# Mutating an antibody against a YD repeat-containing protein

A tryptophan, with a large aromatic ring for a binder to pack against, lies on a strand near the end of this target, a YD repeat-containing protein from Geodermatophilus (possibly just one domain of it). The binder is an antibody Fv.

Target: MTRYRLTTADGSVLREWDAADARTAEDEAVRTVEEHRASDPQGAAGYLLTDEGGGDVARWGPVAP

Starting design: VH: QVQLVQSGAEVKKPGSSVKVSCKASGGSIRRSDISWVRQAPGQGLEWMGWIVALLDLTNYAQKFQGRVIITADESSNTAYMELNSLKSEDTAVYYCAKGEITEVIIGGEQKYTYDDIWGQGTMVTVSS VL: DIVLTQTPLSLPVSLGDQASISCRSSQSLLNSNGNNYLHWYLQKPGQSPKLLIYKASNRASGVPDRFSGSGSGTDFTLKISRVEAEDLGVYFCSQDISLATATFGAGTKLELK

The predicted pose of the binder on its target:
Amino acid sequence: MTRYRLTTADGSVLREWDAADARTAEDEAVRTVEEHRASDPQGAAGYLLTDEGGGDVARWGPVAP
Amino acid sequence: QVQLVQSGAEVKKPGSSVKVSCKASGGSIRRSDISWVRQAPGQGLEWMGWIVALLDLTNYAQKFQGRVIITADESSNTAYMELNSLKSEDTAVYYCAKGEITEVIIGGEQKYTYDDIWGQGTMVTVSS
Amino acid sequence: DIVLTQTPLSLPVSLGDQASISCRSSQSLLNSNGNNYLHWYLQKPGQSPKLLIYKASNRASGVPDRFSGSGSGTDFTLKISRVEAEDLGVYFCSQDISLATATFGAGTKLELK
């Protein structure tokens, strides 16, 4: 199990949790993002999923990683 | 590997609209952020906006707000950029692009590498 | 808007030279996660742009180690230790610190003397 963190573009933490691997964490992050957008459709424009080492696991943002 | 293939060149009159397509192959666009970037002849790169198809999440550069519409169709694995109210200054090559994040294990450590994929570009010429 | 200023705009070189390109940002590109969201692209003549360096200092897949990036905050540098013919073209820096929008520098043309 590895710890993951999902943040919005301004650095706010939406969720922290343990998942078996990065693919599982990404799938779970997608659900959290969908829920967040449903509750605040004009809210954050970008999201970043990181692991406990600070590595970017996934991002939903503009051109470059 | 994912490839992005764009629609062909277009010649447009001022005041009209253009819709450029960007079809992905070798992978789904569903979870990807697709950016649109343009380049006027002899000029630099200008970011226009992006979309994440899974989330129907878009954002546009302020300069294009109100004139650009970026959409995606998961069933055809294609993203679109529509630019309205064309002016001669909109003459440019239009690119779609996406980033790729790959998990790798180096020396027993989990690390991430990044790459990008660009379409071939679509020339849009706006002239009277 | 965050402005990226590249210098020089034109950099004439001989093959085998070291080349150095600067990108200065009007605002800090350093995120609280410790990463600088500053990236470098190369556009070769007649081609689409291609990522070289992401997050200031990390080489993209397949990029030779003669390319290195450095800097933090507002000042960033791309170095090419020994210029080869395939390195010629226009280099752009870009930023996406907000994770919502991006901007590009004006470009630096690396060309033969």

Numbering is sequential along each chain. Antibody residues are labelled heavy or light, and all others belong to the target. Each variant is built on, and compared with, the best design so far, called the incumbent. All structures and binding effects here are computed, and only experiments could confirm them.

## Heavy Leu57→Pro/Tyr114→Phe

Heavy Leu57, in CDR-H2, rests against target Arg37. Heavy Tyr114, in CDR-H3, hydrogen-bonds to Asp56 and packs against it and Pro65. The variant is predicted to bind worse. It has no reliable pose, so the contacts offer no explanation.

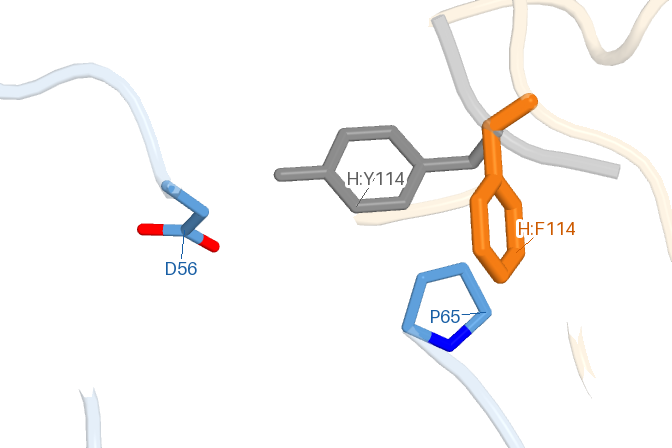
Heavy Tyr114→Phe, laid onto the earlier pose near Asp56 and Pro65, with the old side chain gray, the new one orange and target residues blue. Only one of the repeated predictions is pictured each time, with dashes for its possible hydrogen bonds; some don't hold up in repeat predictions, and the text doesn't count them.

## Light Ser32→Pro/Ile97→Gly

Neither light Ser32 (CDR-L1) nor light Ile97 (CDR-L3) holds a steady contact with the target. Computed binding goes up sharply, and this variant becomes the incumbent.

Light Pro32 still makes no lasting contact, while light Gly97 grazes Arg59, Val63 and Ala64. The pose shifts, heavy Arg30 gains a salt bridge with Glu34, and heavy Leu54 reaches Val33 and Trp60. Glycine may let the loop settle closer, though proline could also contribute.

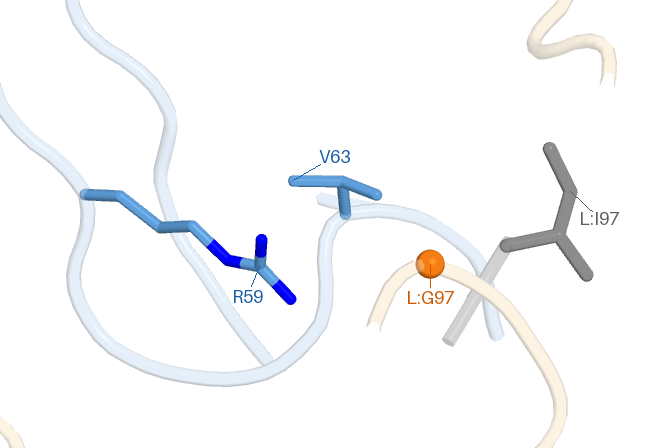
Light Ile97→Gly with target Arg59 and Val63.

## Heavy Val52→Trp/Tyr112→His

Heavy Val52 (CDR-H2) packs against Trp60 and Gly61, and heavy Tyr112 (CDR-H3) against Ala22 and Asp51. The result is expected to be a much weaker binder. The new tryptophan reaches Val30, Val33 and Trp60, but the histidine loses contact, the pose moves and the Glu34 salt bridge breaks. The bulky ring may push the antibody out of place.

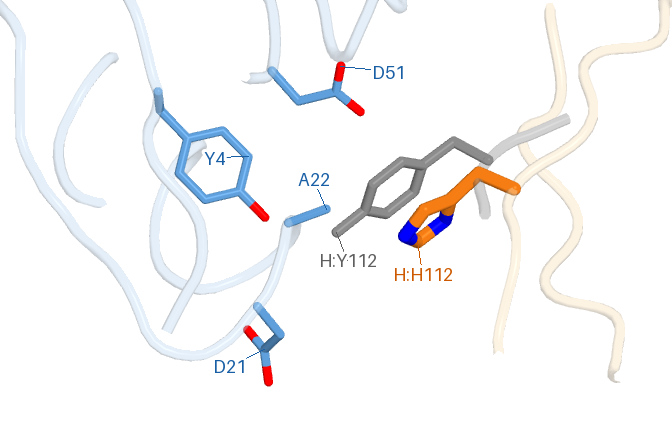
Heavy Tyr112→His with target Tyr4, Asp21, Ala22 and Asp51.

## Heavy Leu54→Phe/Leu55→Ile

In CDR-H2, heavy Leu54 touches Val30, Val33 and Trp60. Heavy Leu55 touches Arg37, Tyr47 and Trp60, and its backbone hydrogen-bonds to Arg37. Computed binding barely changes, so the incumbent stays. Phenylalanine adds Glu34, while isoleucine trades Trp60 for Val33 and loses the hydrogen bond. This largely nonpolar patch seems to accept several hydrophobic shapes.

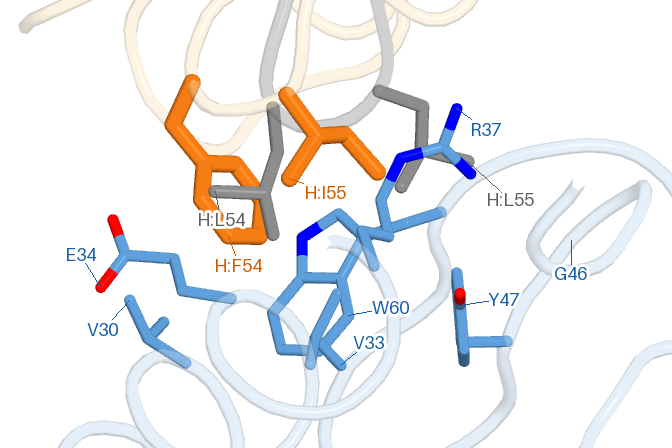
Heavy Leu54→Phe/Leu55→Ile with target residues including Val30, Val33, Arg37 and Trp60.

## Heavy Arg31→Tyr/Asp33→Gln

In CDR-H1, heavy Arg31 forms a salt bridge with Asp27, touches Val30 and bonds through its backbone to Trp60. Heavy Asp33 packs against Trp60 and hydrogen-bonds to the Gly61 backbone. The calculation disfavors the pair. Both hydrogen bonds survive, but tyrosine cannot form the salt bridge and glutamine leaves Trp60. Either loss could matter.

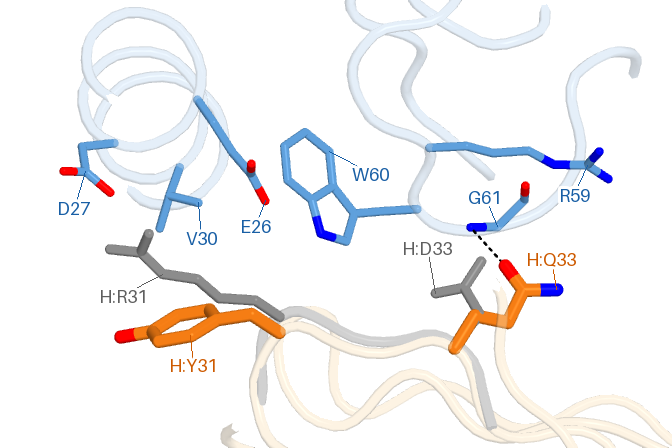
Heavy Arg31→Tyr/Asp33→Gln with target residues including Asp27, Val30, Trp60 and Gly61.

## Heavy Tyr112→Ala/light Tyr37→Phe

Heavy Tyr112 lies against Ala22 and Asp51, while light Tyr37 (CDR-L1) hydrogen-bonds to Asp56 and touches Val63. These mutations are expected to reduce affinity greatly. Alanine only brushes Ala22, and phenylalanine keeps Val63 but has no hydroxyl for Asp56. The loss of a ring and of a hydrogen bond may both count.

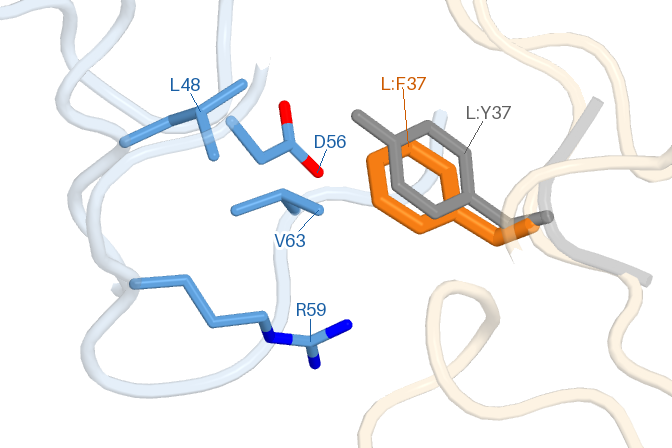
Light Tyr37→Phe with target Leu48, Asp56, Arg59 and Val63.

## Heavy Val52→Phe/light Ala100→Val

Heavy Val52 sits against Trp60 and Gly61, and light Ala100 (CDR-L3) against Pro62. Computed binding goes down steeply. Phenylalanine retains only Trp60, the new valine meets Ala45 instead, and the pose shifts, costing the Glu34 salt bridge. As with tryptophan, a ring at heavy 52 may be too large.

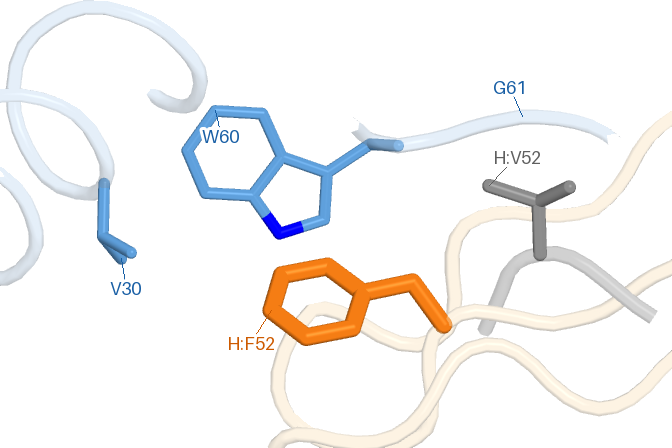
Heavy Val52→Phe with target Val30, Trp60 and Gly61.

## Heavy Gly99→Leu/light Thr101→Gln

Heavy Gly99 (CDR-H3) and light Thr101 (CDR-L3) have no persistent target contacts. The variant is predicted to bind better, and both mutations are carried forward.

Neither new side chain engages the target, yet heavy Ile101 gains Ala58 and heavy Tyr112 gains Gly55 and Asp56. The effect is probably indirect, perhaps through steadying CDR-H3, and cannot be assigned to either mutation alone.

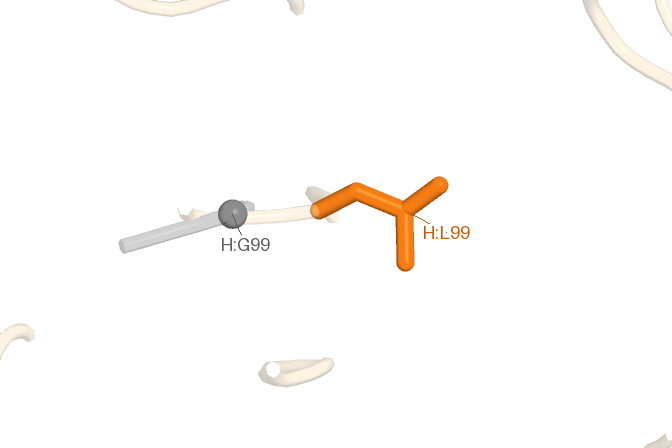
Heavy Gly99→Leu, with no target residue close enough to draw.

## Heavy Leu54→Met/light Asp96→Glu

Heavy Leu54 packs against Val30 and Trp60. Light Asp96 (CDR-L3) holds Arg59 with a salt bridge and a backbone hydrogen bond. Predicted affinity is about level, and neither mutation is kept. Methionine preserves the packing and glutamate the salt bridge, though the backbone bond goes. Retaining hydrophobicity and charge appears sufficient here.

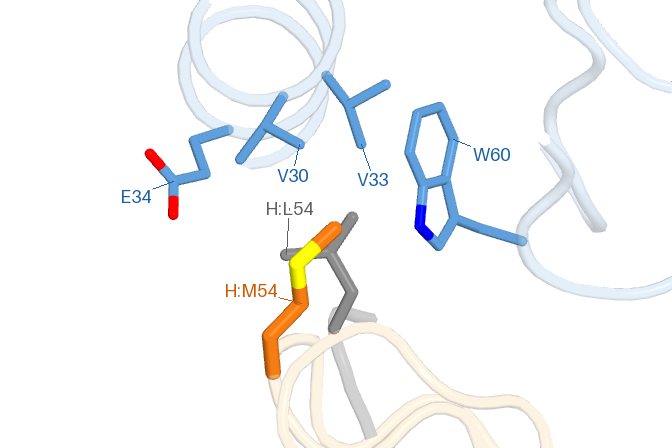
Heavy Leu54→Met with target Val30, Val33, Glu34 and Trp60.

## Heavy Tyr114→Phe/light Leu99→Tyr

Heavy Tyr114 both packs against and hydrogen-bonds to Asp56. Light Leu99 (CDR-L3) bonds to Pro65, backbone to backbone. The calculation shows no real preference, leaving the incumbent in place. Phenylalanine keeps the packing without the hydrogen bond, and the new tyrosine keeps the Pro65 bond, which needs no particular side chain.

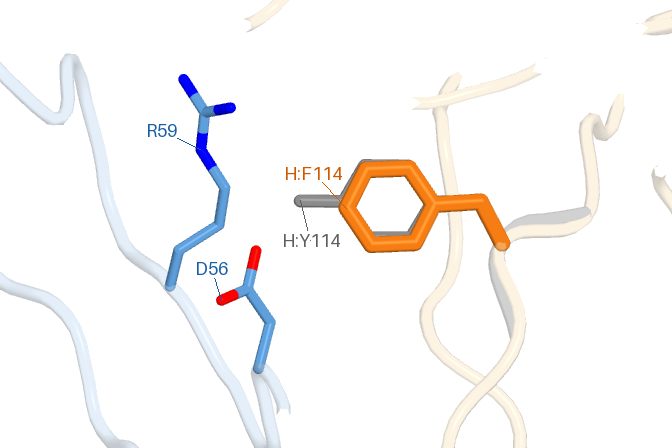
Heavy Tyr114→Phe with target Asp56 and Arg59.

## Heavy Leu55→Tyr/light Tyr37→Gly

Heavy Leu55 contacts Arg37 and Tyr47, while light Tyr37 bonds to Asp56 and packs against it and Val63. This variant is predicted to bind far worse. The new tyrosine moves to Val33 and Trp60, and glycine loses hold of the target. The shifted pose also brings heavy Arg31 near Arg23, where like charges probably repel.

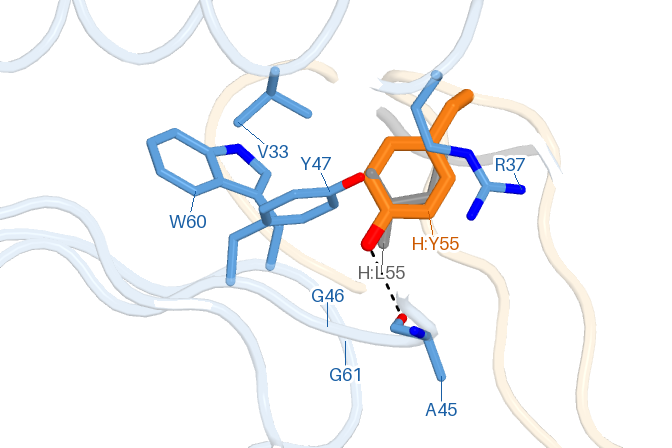
Heavy Leu55→Tyr with target residues including Val33, Arg37, Tyr47 and Trp60.

## Heavy Val52→Asn/Ile101→Phe

Heavy Val52 covers Trp60 and Gly61, and heavy Ile101 (CDR-H3) lies along Asp56 through Arg59. The pair is strongly disfavored by the calculation. Asparagine keeps only Trp60. Phenylalanine retains all its neighbors, but light Asp96 and light Gly97 lose backbone bonds to the target. A polar group on Trp60, or crowding along the strand, may be responsible.

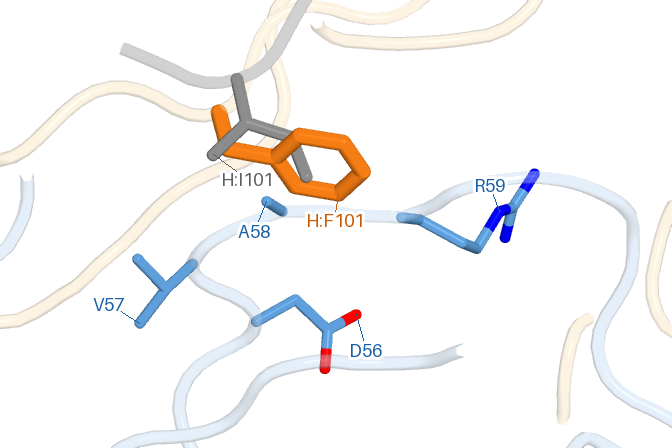
Heavy Ile101→Phe with target Asp56, Val57, Ala58 and Arg59.

## Light Asn35→Lys/Tyr37→Leu

In CDR-L1, light Asn35 skims Gly54 and Asp56, while light Tyr37 engages Asp56 and Val63. A weaker binder is expected. Neither replacement makes steady contact. Every substitution of light Tyr37 so far has removed its bond to Asp56, a likely shared cost.

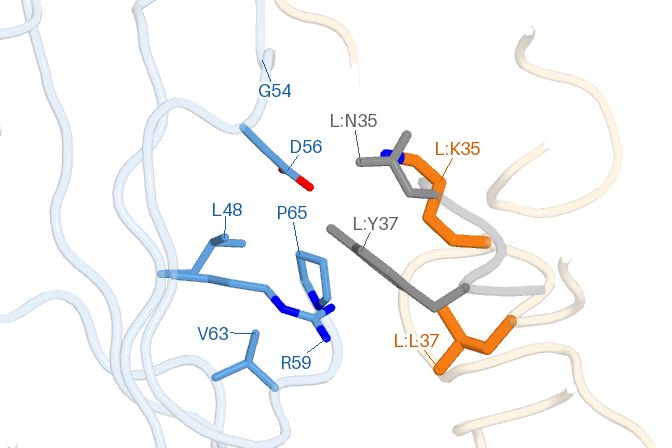
Light Asn35→Lys/Tyr37→Leu with target residues including Gly54, Asp56 and Val63.

## Heavy Leu54→Ala/light Gly97→Leu

Heavy Leu54 rests on Val30 and Trp60, and light Gly97 forms backbone bonds with Val63 and Ala64. Computed binding drops a long way. Alanine merely grazes Glu34, the new leucine loses both bonds, and the pose moves. One side chain is plausibly too short to pack, and the other too bulky for a close approach.

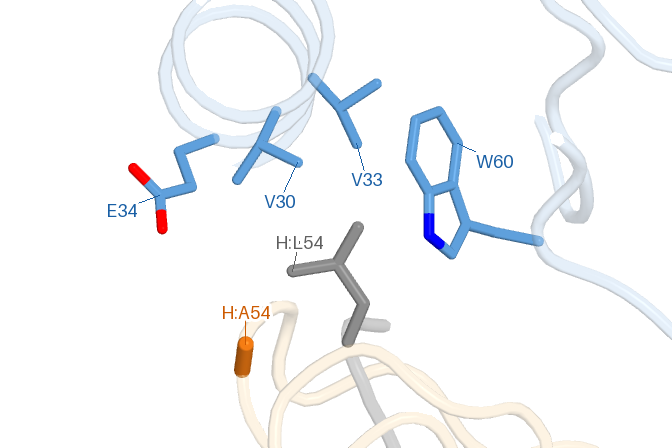
Heavy Leu54→Ala with target Val30, Val33, Glu34 and Trp60.

## Heavy Arg31→Tyr/Leu57→Ser

Heavy Arg31 now forms salt bridges with Glu26 and Asp27, besides contacting Val30 and Trp60. Heavy Leu57 only brushes Arg37, Ala44 and Ala45. The mutations are expected to enhance affinity, and the variant takes over as incumbent.

Tyrosine keeps Val30 and the backbone bond to Trp60, while serine has no steady contact. The contacts do not explain the gain. The salt bridges seem dispensable, which casts suspicion on heavy Asp33→Gln in the earlier pairing, although the incumbent has changed since.

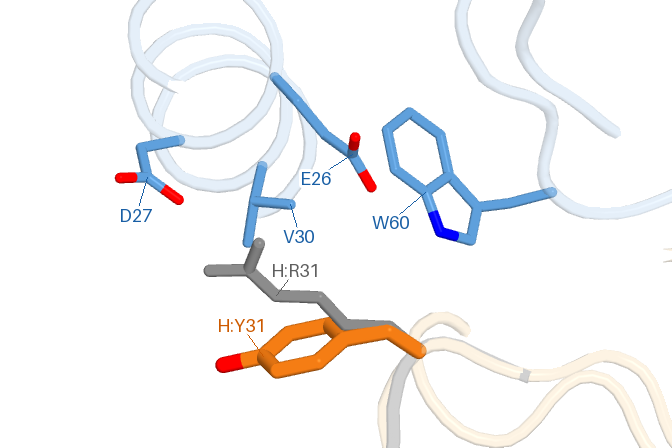
Heavy Arg31→Tyr with target Glu26, Asp27, Val30 and Trp60.

## Heavy Val52→Ile/Tyr114→Phe

Heavy Val52 touches Trp60 and Gly61, and heavy Tyr114 now hydrogen-bonds to both Asp56 and Arg59. Computed binding goes down. Packing persists at both positions, but the hydroxyl's bonds vanish. Since heavy Tyr114→Phe appeared in a neutral pair earlier, the cost may lie in the added Arg59 bond or in isoleucine's extra bulk.

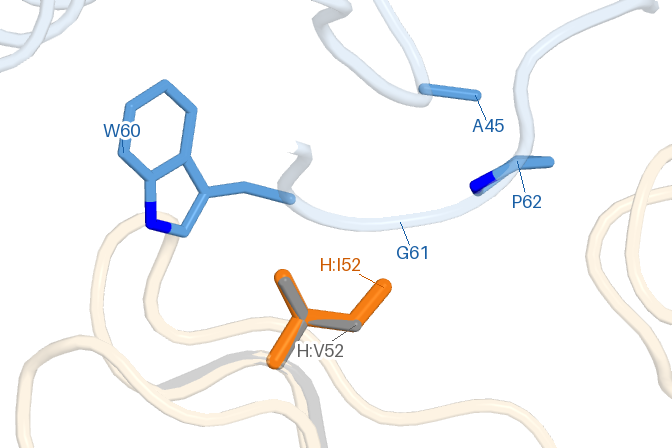
Heavy Val52→Ile with target Ala45, Trp60, Gly61 and Pro62.

## Heavy Leu54→Tyr/Ile101→Tyr

Heavy Leu54 contacts Val30, Val33, Glu34 and Trp60, while heavy Ile101 spans Asp56 through Arg59. The variant is expected to be a far weaker binder. No dependable pose emerges, so any reason is tentative. Phenylalanine was tolerated at heavy 54, which points toward the added hydroxyl there or the ring at heavy 101.

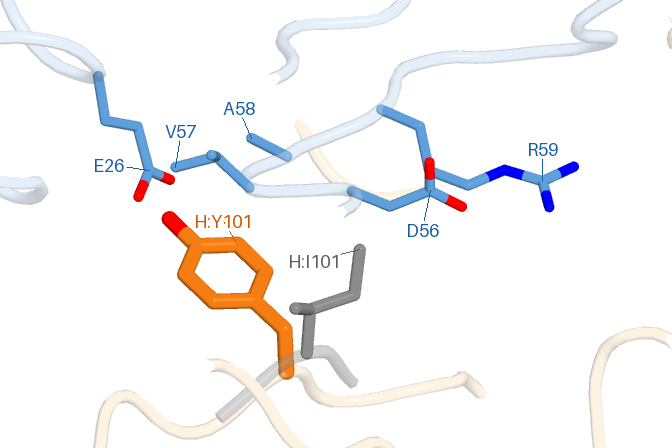
Heavy Ile101→Tyr, laid onto the earlier pose, with target Glu26 and Asp56 through Arg59.

## Heavy Leu55→Val/light Asn35→Gln

Heavy Leu55 packs against Arg37 and Tyr47 and bonds to Arg37 through its backbone. Light Asn35 lightly touches Gly54 and Asp56. Predicted binding is essentially unchanged, so the incumbent remains. Valine preserves all of leucine's contacts, and glutamine gives up only marginal ones, which probably contribute little.

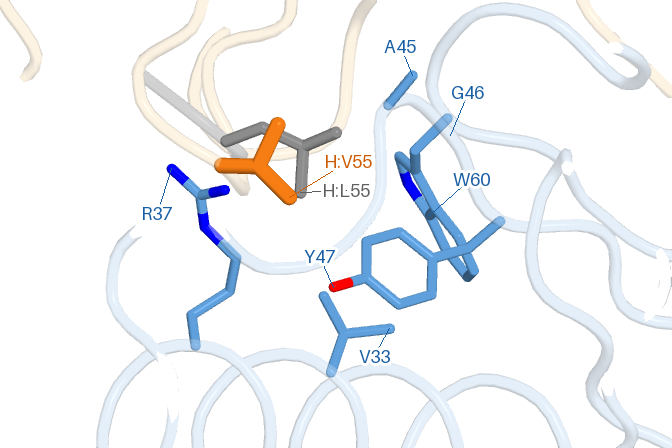
Heavy Leu55→Val with target residues including Val33, Arg37 and Tyr47.

## What this target wants

The best design combines heavy Arg31→Tyr/Leu57→Ser/Gly99→Leu with light Ser32→Pro/Ile97→Gly/Thr101→Gln. It has a confidently modelled interface and is predicted to bind far better than the start.

Final design: VH: QVQLVQSGAEVKKPGSSVKVSCKASGGSIRYSDISWVRQAPGQGLEWMGWIVALLDSTNYAQKFQGRVIITADESSNTAYMELNSLKSEDTAVYYCAKLEITEVIIGGEQKYTYDDIWGQGTMVTVSS VL: DIVLTQTPLSLPVSLGDQASISCRSSQSLLNPNGNNYLHWYLQKPGQSPKLLIYKASNRASGVPDRFSGSGSGTDFTLKISRVEAEDLGVYFCSQDGSLAQATFGAGTKLELK

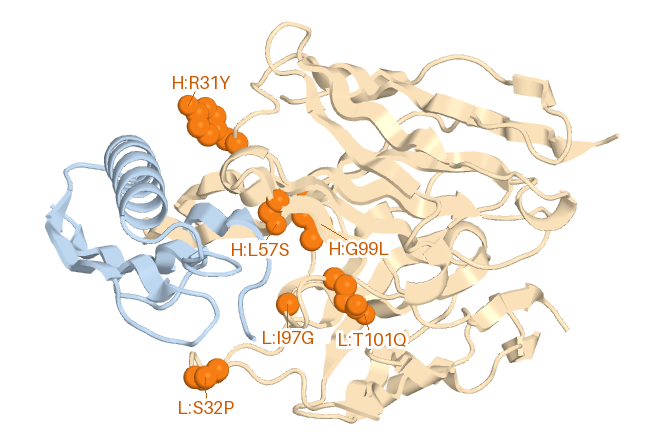
The final complex, with the target pale blue, the binder pale orange and the side chains that differ from the start as orange spheres.

Because mutations came in pairs, preferences at single positions are inferences. Around Trp60 and the neighboring helix, the predictions favor well-sized hydrophobic residues: valine at heavy 52, leucine, methionine or phenylalanine at heavy 54, and leucine, isoleucine or valine at heavy 55. They also favor keeping heavy Asp33 beside Trp60 and heavy Arg30 paired with Glu34.

Along Asp56 through Arg59, they favor heavy Ile101, tyrosines at light 37, heavy 112 and, less clearly, heavy 114, and an acid at light 96. Light Lys55, never mutated, adds a salt bridge to Asp56. Glycine at light 97 appears to permit backbone bonding to the target's tail, and residues without direct contacts may help by shaping the loops.

The calculations argue against rings at heavy 52 or 101, alanine or tyrosine at heavy 54, tyrosine at heavy 55, bulk at light 97, and replacing heavy Tyr112 or light Tyr37.